Client: The target is a putative endonuclease from Pseudomonadota.

Target sequence: MLGGWVYIMTNRPDGTLYIGVTSDLPRRIWEHREGVIDGFTKRYGLKRLVYVERYDDIATALQREKNLKHWSRAWKVALILKANPHWNDLYEQLM

Starting minibinder sequence: MKNYTKEELKQLYEIVKSQYEDYVEEIEEAAKEEGLSEEEAEEYRKDSASDILAIYDEIKELIAQ

Predicted starting complex, target first:
């Protein structure tokens, strides 16, 4: 199965959140951090990876990302805090 | 990824395409929760679109194998 990742980027603890989905997490996060993608994460410096979920099936990851985009900000923050209470940048762990 | 048939990959491609077409409402909800202006929401949409396009590209490569 083609697998997938749902991820959340931010600029700082309790900062602005970007929710994304990808089949290749290390490459995608690198692209966001390097500013290769013209858009929101580049403009606001959302370079800190603070949350990840892995799925064996990319279709499941797509549905999960869609659901998370409907969540209130408070629910998304609670999700992050449960797994990553100190808002550590998880990017180094991908390498 | 080892067990996908070409028919399954083609079906997955159509699923991803369909979700991309529905994606605008989801992006608007996420942008609203972060308090984004219309200009900022457009930039958010660009990032979201590039996520989906990257998945499209990978599926197409797998079909071509």
């Amino acid at each position: 199965m083609l697998g997938g990742w749902v991820y959340i980027m931010t600029n700082r603890p309790d900062g602005t959140l970007y929710i994304g989905v990808t089949s290749d997490l290390p490459r995608r996060i690198w692209e966001h951090r390097e500013g290769v993608i013209d858009g929101f994460t580049k403009r606001y410096g959302l370079k800190r990876l603070v949350y990840v979920e892995r799925y064996d099936d990319i279709a499941t990851a797509l549905q999960r990302e869609k659901n998370l985009k409907h969540w209130s900000r408070a629910w998304k923050v609670a999700l992050i805090l449960k797994a990553n209470p100190h808002w550590n940048d998880l990017y180094e762990q991908l390498m | 990824m080892k067990n996908y048939t070409k028919e399954e990959l083609k079906q997955l491609y159509e699923i991803v395409k369909s979700q991309y077409e529905d994606y605008v409402e989801e992006i608007e909800e996420a942008a609203k929760e972060e308090g984004l202006s219309e200009e900022e929401a457009e930039e958010y949409r660009k990032d979201s679109a590039s996520d989906i396009l990257a998945i499209y590209d990978e599926i197409k490569e797998l079909i071509a194998q």

Consultant: All structures and binding effects discussed here are computed predictions, not laboratory measurements.

Client: In the first step, how do the binder substitutions Asn3 to Val and Asp51 to Trp affect the thermodynamic favourability of binding?

Consultant: It is predicted to go down, so the starting design remains the incumbent, our best so far. Asp51, in the binder's second helix, forms a salt bridge with target Arg28 and hydrogen bonds to target Tyr7, Tyr18 and the Val21 backbone. Tryptophan adds packing but keeps only the Tyr18 bond. That trade probably outweighs Val3 settling against target Met1.

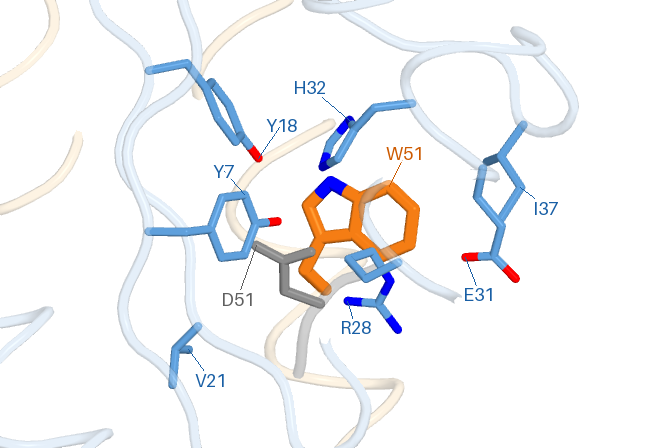
Asp51 to Trp near target Tyr7, Tyr18 and Arg28, with the old side chain gray, the new one orange and target residues blue. The close-ups each come from a single predicted structure, whose polar contacts are dashed; the discussion ignores those that don't recur across predictions.

Client: Are Glu34 to Asp and Asp51 to Leu tolerated without loss of affinity?

Consultant: No, predicted affinity is lost. Leucine rests against target Tyr18, Gly20 and Arg28, but its side chain cannot hydrogen bond. In the binder's first helix, Asp34 exchanges contacts with target Leu17 and Arg73 for a salt bridge to Lys76. Either substitution could be responsible.

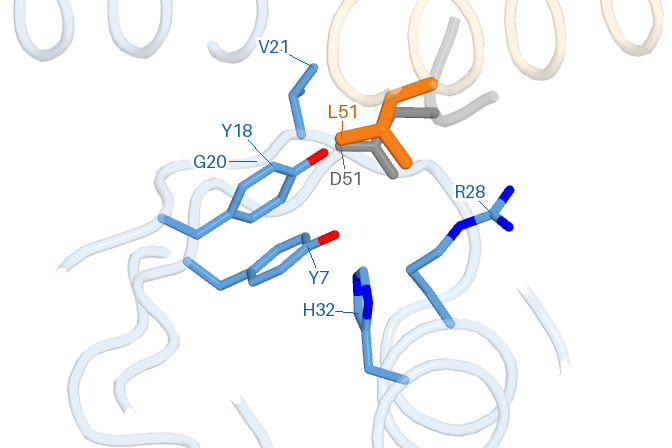
Asp51 to Leu beside target Tyr18, Gly20 and Arg28.

Client: If a variant with Ser18 to Gly, Ile27 to Val, Glu34 to Tyr and Glu38 to Lys were built, would it beat the incumbent?

Consultant: Probably not; they're predicted to be about even, so the incumbent stays. Binder positions 18, 27 and 38 have little or no target contact. Tyr34 gives up the bonds to target Leu17 and Arg73, which suggests those are dispensable.

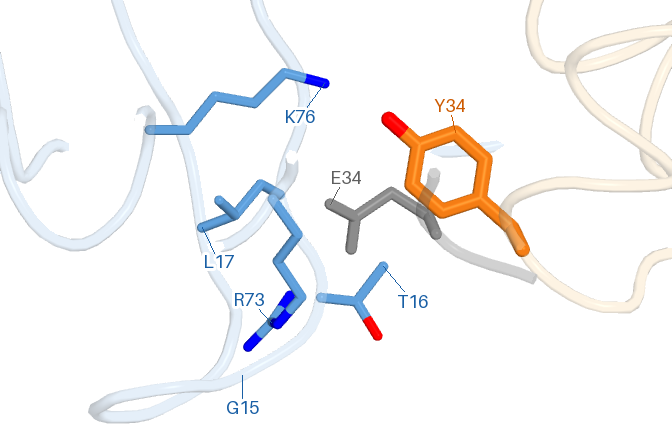
Glu34 to Tyr near target Leu17, Arg73 and Lys76.

Client: Is binding gained or reduced with Ala30 to Ile and Glu43 to Asp?

Consultant: Gained, in the prediction, and both enter the incumbent. Ile30 offers a larger nonpolar surface to target Lys69, which alanine already touched. In the second helix, Asp43 keeps the salt bridge to target Arg43 and gains a hydrogen bond to target Tyr44, while losing a backbone bond to Phe40. Their contributions can't be separated.

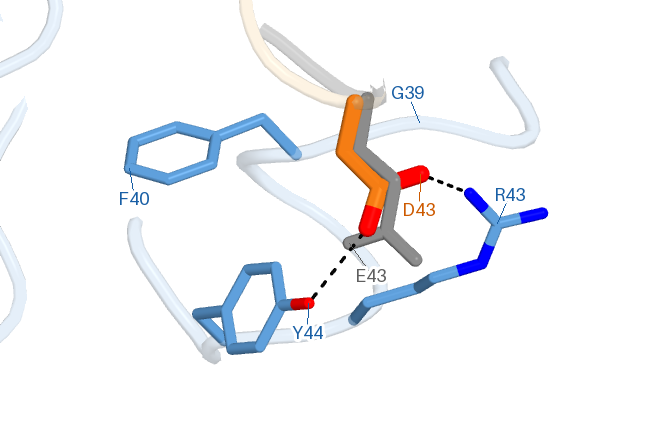
Glu43 to Asp with target Phe40, Arg43 and Tyr44.

Client: Does the binder bind better with Glu34 to His and Asp51 to Thr?

Consultant: No, it is modelled as worse. Threonine still hydrogen bonds to target Arg28, but no longer to Tyr7, Tyr18 or the Val21 backbone. His34 replaces salt bridges with hydrogen bonds to target Lys76 and the Lys69 backbone. Since binder position 34 accepted tyrosine earlier, I suspect the short, branched threonine.

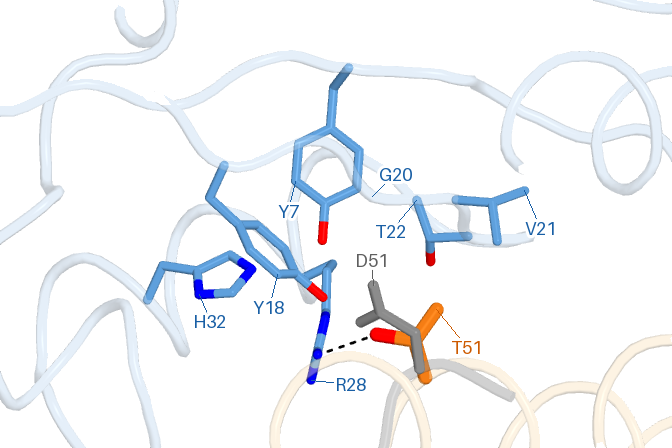
Asp51 to Thr among target Tyr7, Tyr18, Val21 and Arg28.

Client: What do Lys2 to Arg and Tyr23 to Arg do to the favourability of binding?

Consultant: It is essentially unaffected in the prediction, so neither is kept. In the binder's opening loop, Arg2 preserves the backbone hydrogen bonds to target Leu2 and Asp56. In the first helix, Arg23 gains a salt bridge to target Glu65 but puts positive charge beside Lys69, where tyrosine used to rest. Those effects may cancel.

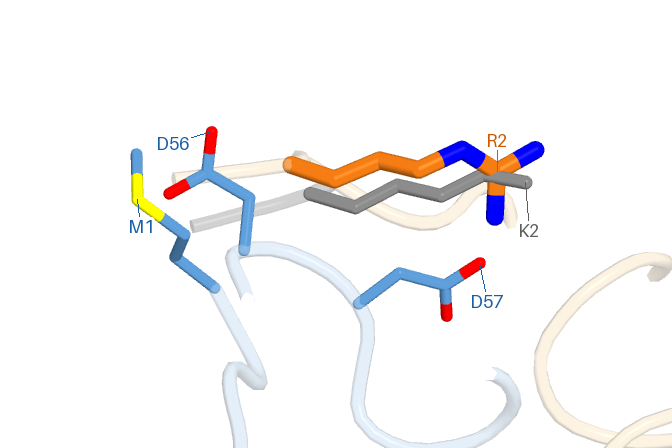
Lys2 to Arg alongside target Met1, Asp56 and Asp57.

Client: Can the binder take Lys2 to Tyr and Tyr4 to Trp without losing affinity?

Consultant: No, computed affinity falls. Tyr2 loses lysine's backbone bonds and its salt bridge to target Asp57. Trp4 lies against target Met1 and Leu2 but lacks tyrosine's hydrogen bond to Asp57. The larger rings seem to loosen this loop's polar attachment.

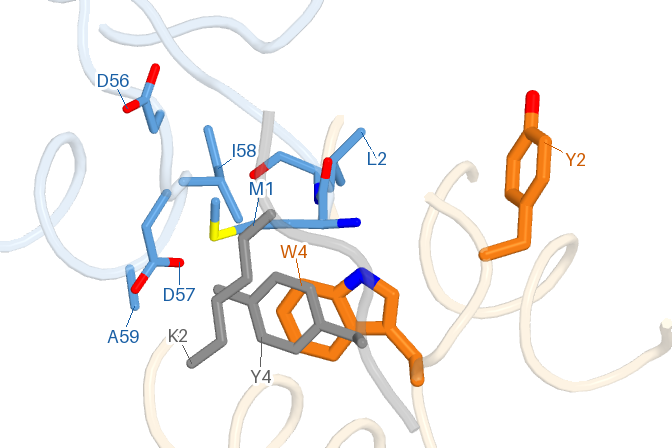
Tyr4 to Trp and Lys2 to Tyr near target Met1, Leu2 and Asp57.

Client: Would a variant carrying Asp51 to Trp, Ile55 to Val and Ile59 to Leu outperform the incumbent?

Consultant: Probably not; it is predicted to fall far short. No reliable bound arrangement emerges, so the new contacts are unknown. Disrupting Asp51's hydrogen bonds while trimming Ile55, which sits against target Val21, Thr22 and Ile58, may remove too much of the second helix's support.

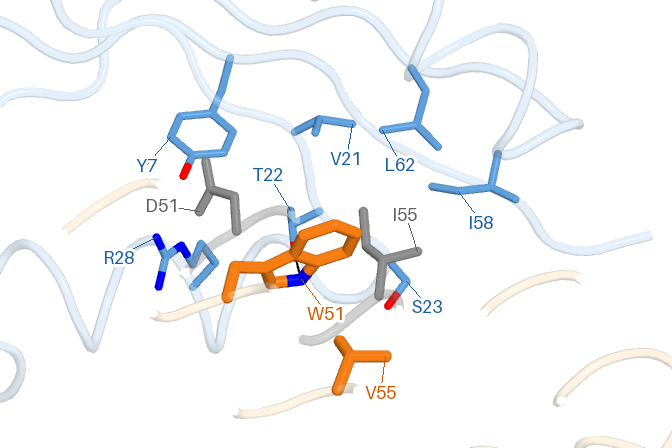
Asp51 to Trp and Ile55 to Val with target Val21, Arg28 and Ile58.

Client: Do Asp51 to Ala and Glu58 to Asp bring a gain or a reduction in binding?

Consultant: A predicted reduction. Asp58 keeps glutamate's contacts with target Leu2 and Ser23, whereas Ala51 only grazes target Val21 and Arg28. Since a small side chain also fares poorly at 51, missing hydrogen bonds look a better explanation than bulk alone.

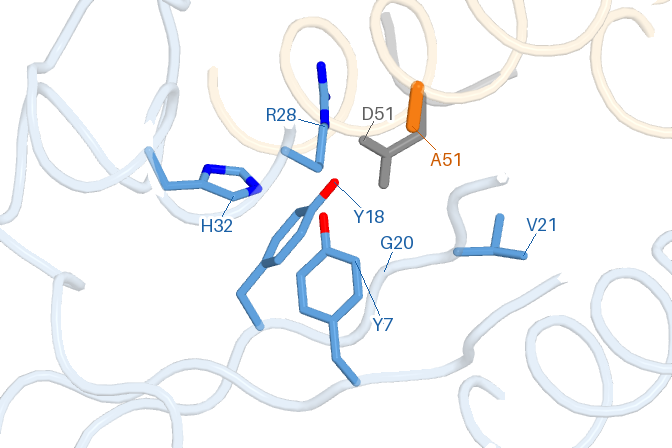
Asp51 to Ala beside target Tyr7, Tyr18, Val21 and Arg28.

Client: Is the target bound better with Gln19 to Arg and Leu36 to Tyr?

Consultant: Yes, better by prediction, and both are carried forward. In the first helix, Arg19 turns a hydrogen bond with target Glu65 into a salt bridge and lies along Lys66, though near the positive Lys69. Tyr36, in the binder's connecting loop, covers target Phe40 as leucine did. The charge pairing is a plausible cause, but this step doesn't isolate it.

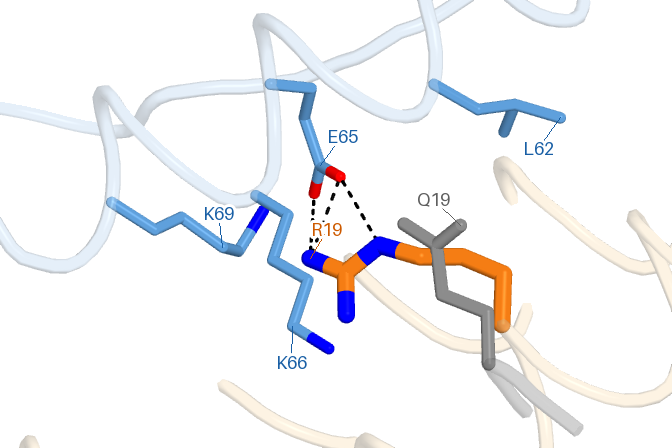
Gln19 to Arg near target Leu62, Glu65, Lys66 and Lys69.

Client: How does the favourability of binding respond to Ser48 to Val and Ala49 to Leu?

Consultant: It goes up in the model, making this the incumbent. Val48, in the second helix, retains the backbone hydrogen bond to target Tyr18 and adds packing against that residue, a natural role for a small hydrophobic side chain. Position 49 has no lasting target contact either way, so any help from leucine is probably indirect.

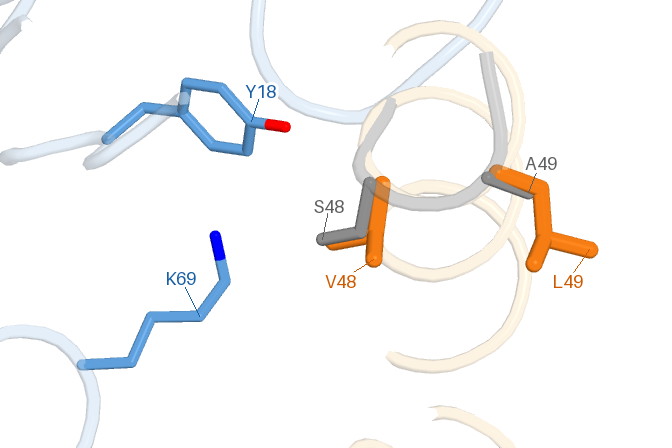
Ser48 to Val and Ala49 to Leu with target Tyr18 and Lys69.

Client: Are Asp43 to Gly and Val48 to Leu tolerated with affinity intact?

Consultant: No, affinity is expected to drop. Gly43 keeps a backbone bond to target Phe40 but forfeits the salt bridge to target Arg43, and glycine tends to destabilize helices. Leu48 still touches target Tyr18 but loses the backbone hydrogen bond, perhaps because it needs more room.

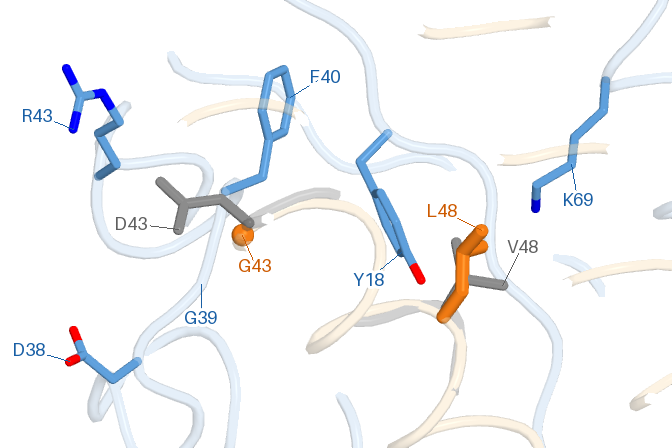
Asp43 to Gly and Val48 to Leu near target Tyr18, Phe40 and Arg43.

Client: Suppose Gln11 to Glu, Glu25 to Ile, Glu38 to Lys and Asp51 to Asn were built together. Would that beat the incumbent?

Consultant: Most likely, yes; predicted binding improves, and all four are kept. Only position 51 contacts the target. Asparagine, close to aspartate in shape, hydrogen bonds to target Tyr7, Tyr18, Arg28 and the Val21 backbone. This suggests that geometry matters more there than negative charge, although the other three substitutions may contribute indirectly.

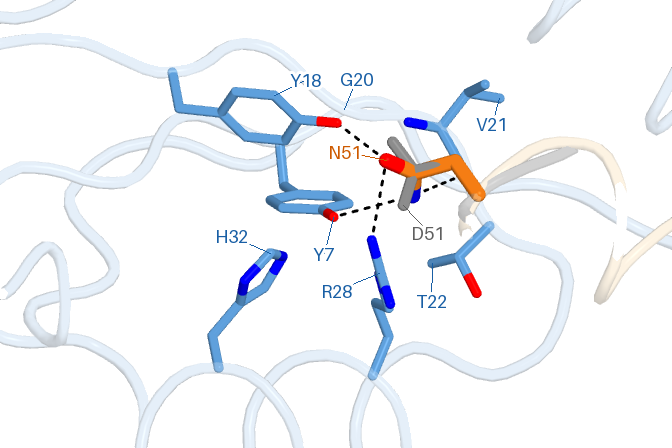
Asp51 to Asn among target Tyr7, Tyr18, Val21 and Arg28.

Client: With Lys2 to Met and Glu26 to Asp, is binding gained or reduced?

Consultant: Greatly reduced, according to the prediction. Glu26, in the first helix, hydrogen bonds to target His70, which the shorter aspartate hardly reaches. Met2 has less contact with target Met1 than lysine had, and binder Glu40 loses its bond to target Tyr44. These changes may only partly explain so large a drop.

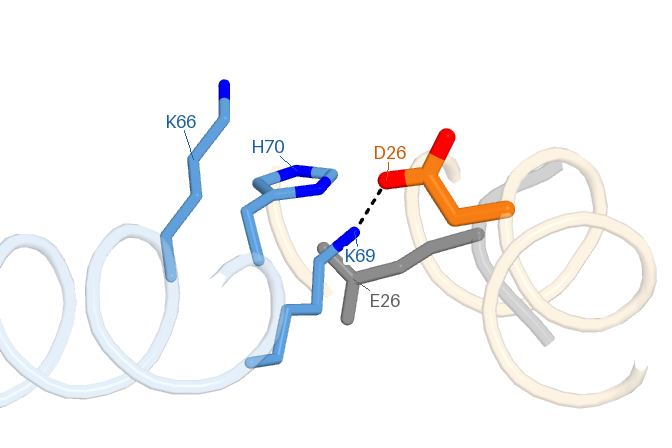
Glu26 to Asp beside target Lys66, Lys69 and His70.

Client: Does binding improve with Lys17 to Arg, Arg19 to Phe and Val48 to Ser?

Consultant: No, it is computed to be far worse. Phe19 lies against target Leu62, Gln63 and Lys66 but cannot form the salt bridge to Glu65. Ser48 swaps packing against target Tyr18 for another hydrogen bond, and position 17 stays out of contact. Removing features of two earlier gains together probably accounts for the decline.

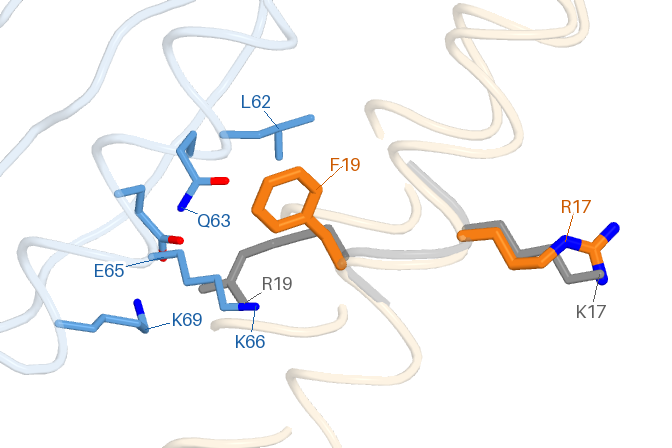
Arg19 to Phe and Lys17 to Arg with target Leu62, Glu65 and Lys66.

Client: How is thermodynamic favourability affected by Met1 to Phe and Asp47 to Glu?

Consultant: It goes down in the prediction, even though Phe1 reaches additional target residues, including Trp5 and Arg54. Asp47, in the second helix, fits against target Gly39, Phe40 and Thr41. Glutamate keeps the hydrogen bonds there and adds one to target His32, but the binder's backbone bonds to target Tyr18 and Arg28 disappear. Its extra length may displace the helix.

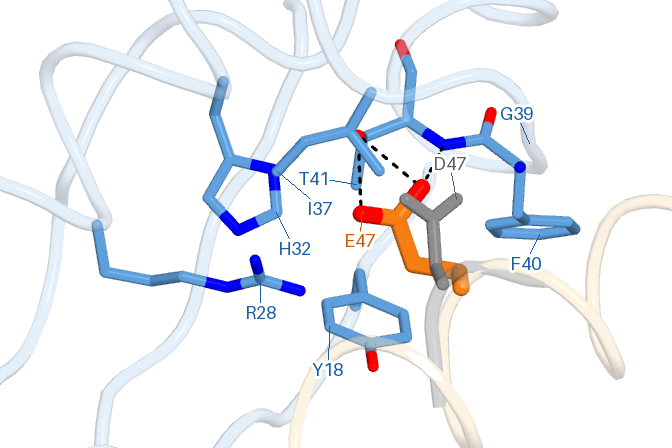
Asp47 to Glu near target Tyr18, His32, Phe40 and Thr41.

Client: Does affinity hold up under Ile30 to Tyr, Glu40 to Asp and Ile52 to Val?

Consultant: No, modelled affinity falls sharply. Tyr30 still meets target Lys69, Asp40 keeps the hydrogen bond to target Tyr44 and adds a salt bridge to Arg43, and Val52 loses only a glancing touch on target Leu62. Binder Tyr23 does part from target Glu65, but the contacts don't readily explain the size of the loss.

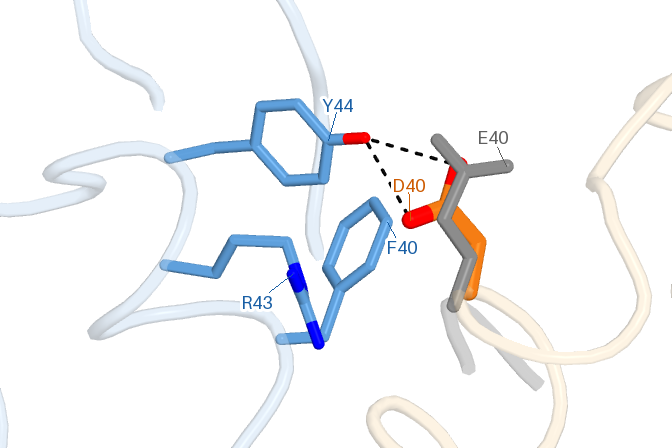
Glu40 to Asp alongside target Phe40, Arg43 and Tyr44.

Client: Assuming a variant with Thr5 to Asn, Ser18 to Ala and Ile59 to Val were built, would it beat the incumbent?

Consultant: Most likely, yes; it is predicted to bind better and becomes the incumbent. Binder positions 5 and 18 make no persistent target contact, and Val59 draws back from target Leu2. However, binder Lys2 regains its backbone bonds to target Leu2 and Asp56. The benefit may come from a better seated opening loop, with no single substitution clearly responsible.

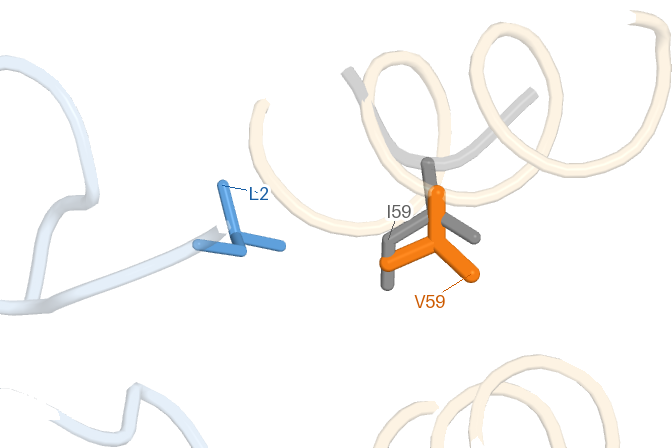
Ile59 to Val beside target Leu2.

Client: Which design is best overall?

Consultant: That one, which is predicted to bind far better than the start and has a confidently modelled interface. It carries Asn5, Glu11, Ala18, Arg19, Ile25, Ile30, Tyr36, Lys38, Asp43, Val48, Leu49, Asn51 and Val59.

Final sequence: MKNYNKEELKELYEIVKARYEDYVIEIEEIAKEEGYSKEEAEDYRKDVLSNILAIYDEVKELIAQ

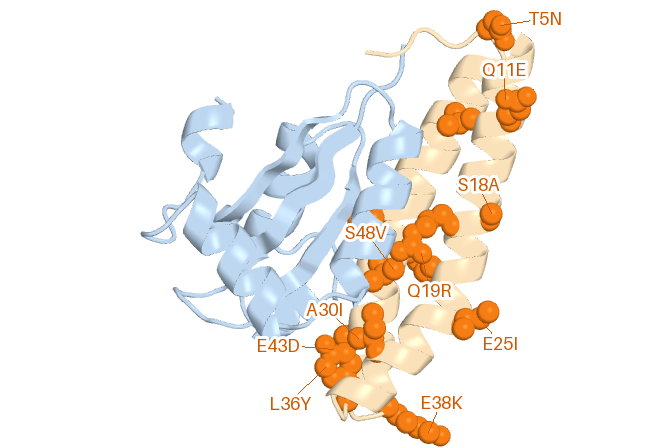
The whole final complex, with the target pale blue, the binder pale orange and side chains that differ from the start as orange spheres.

Client: What does this target want from a binder?

Consultant: Substitutions came in groups, so individual preferences are inferred. In the binder's second helix, the predictions favor compact, well-placed polar groups: asparagine or aspartate at 51 for target Tyr7, Tyr18 and Arg28, aspartate at 47 for target Phe40 and Thr41, and an acid at 43 for target Arg43. Modest hydrophobic side chains complete that face, with Val48 against target Tyr18 and Ile55 against target Val21 and Ile58.

In the first helix, they favor arginine at 19 to pair with target Glu65, glutamate at 26 to reach target His70, and isoleucine at 30 against target Lys69. In the opening loop, Lys2 and Tyr4 hold target Leu2, Asp56 and Asp57.

They argue against nonpolar residues or threonine at binder position 51, lengthening 47 or 48, shortening 26, glycine at 43, and new or larger aromatic rings at 2, 4, 19 or 30. Extra packing appears most useful when it leaves the central hydrogen bonds in place.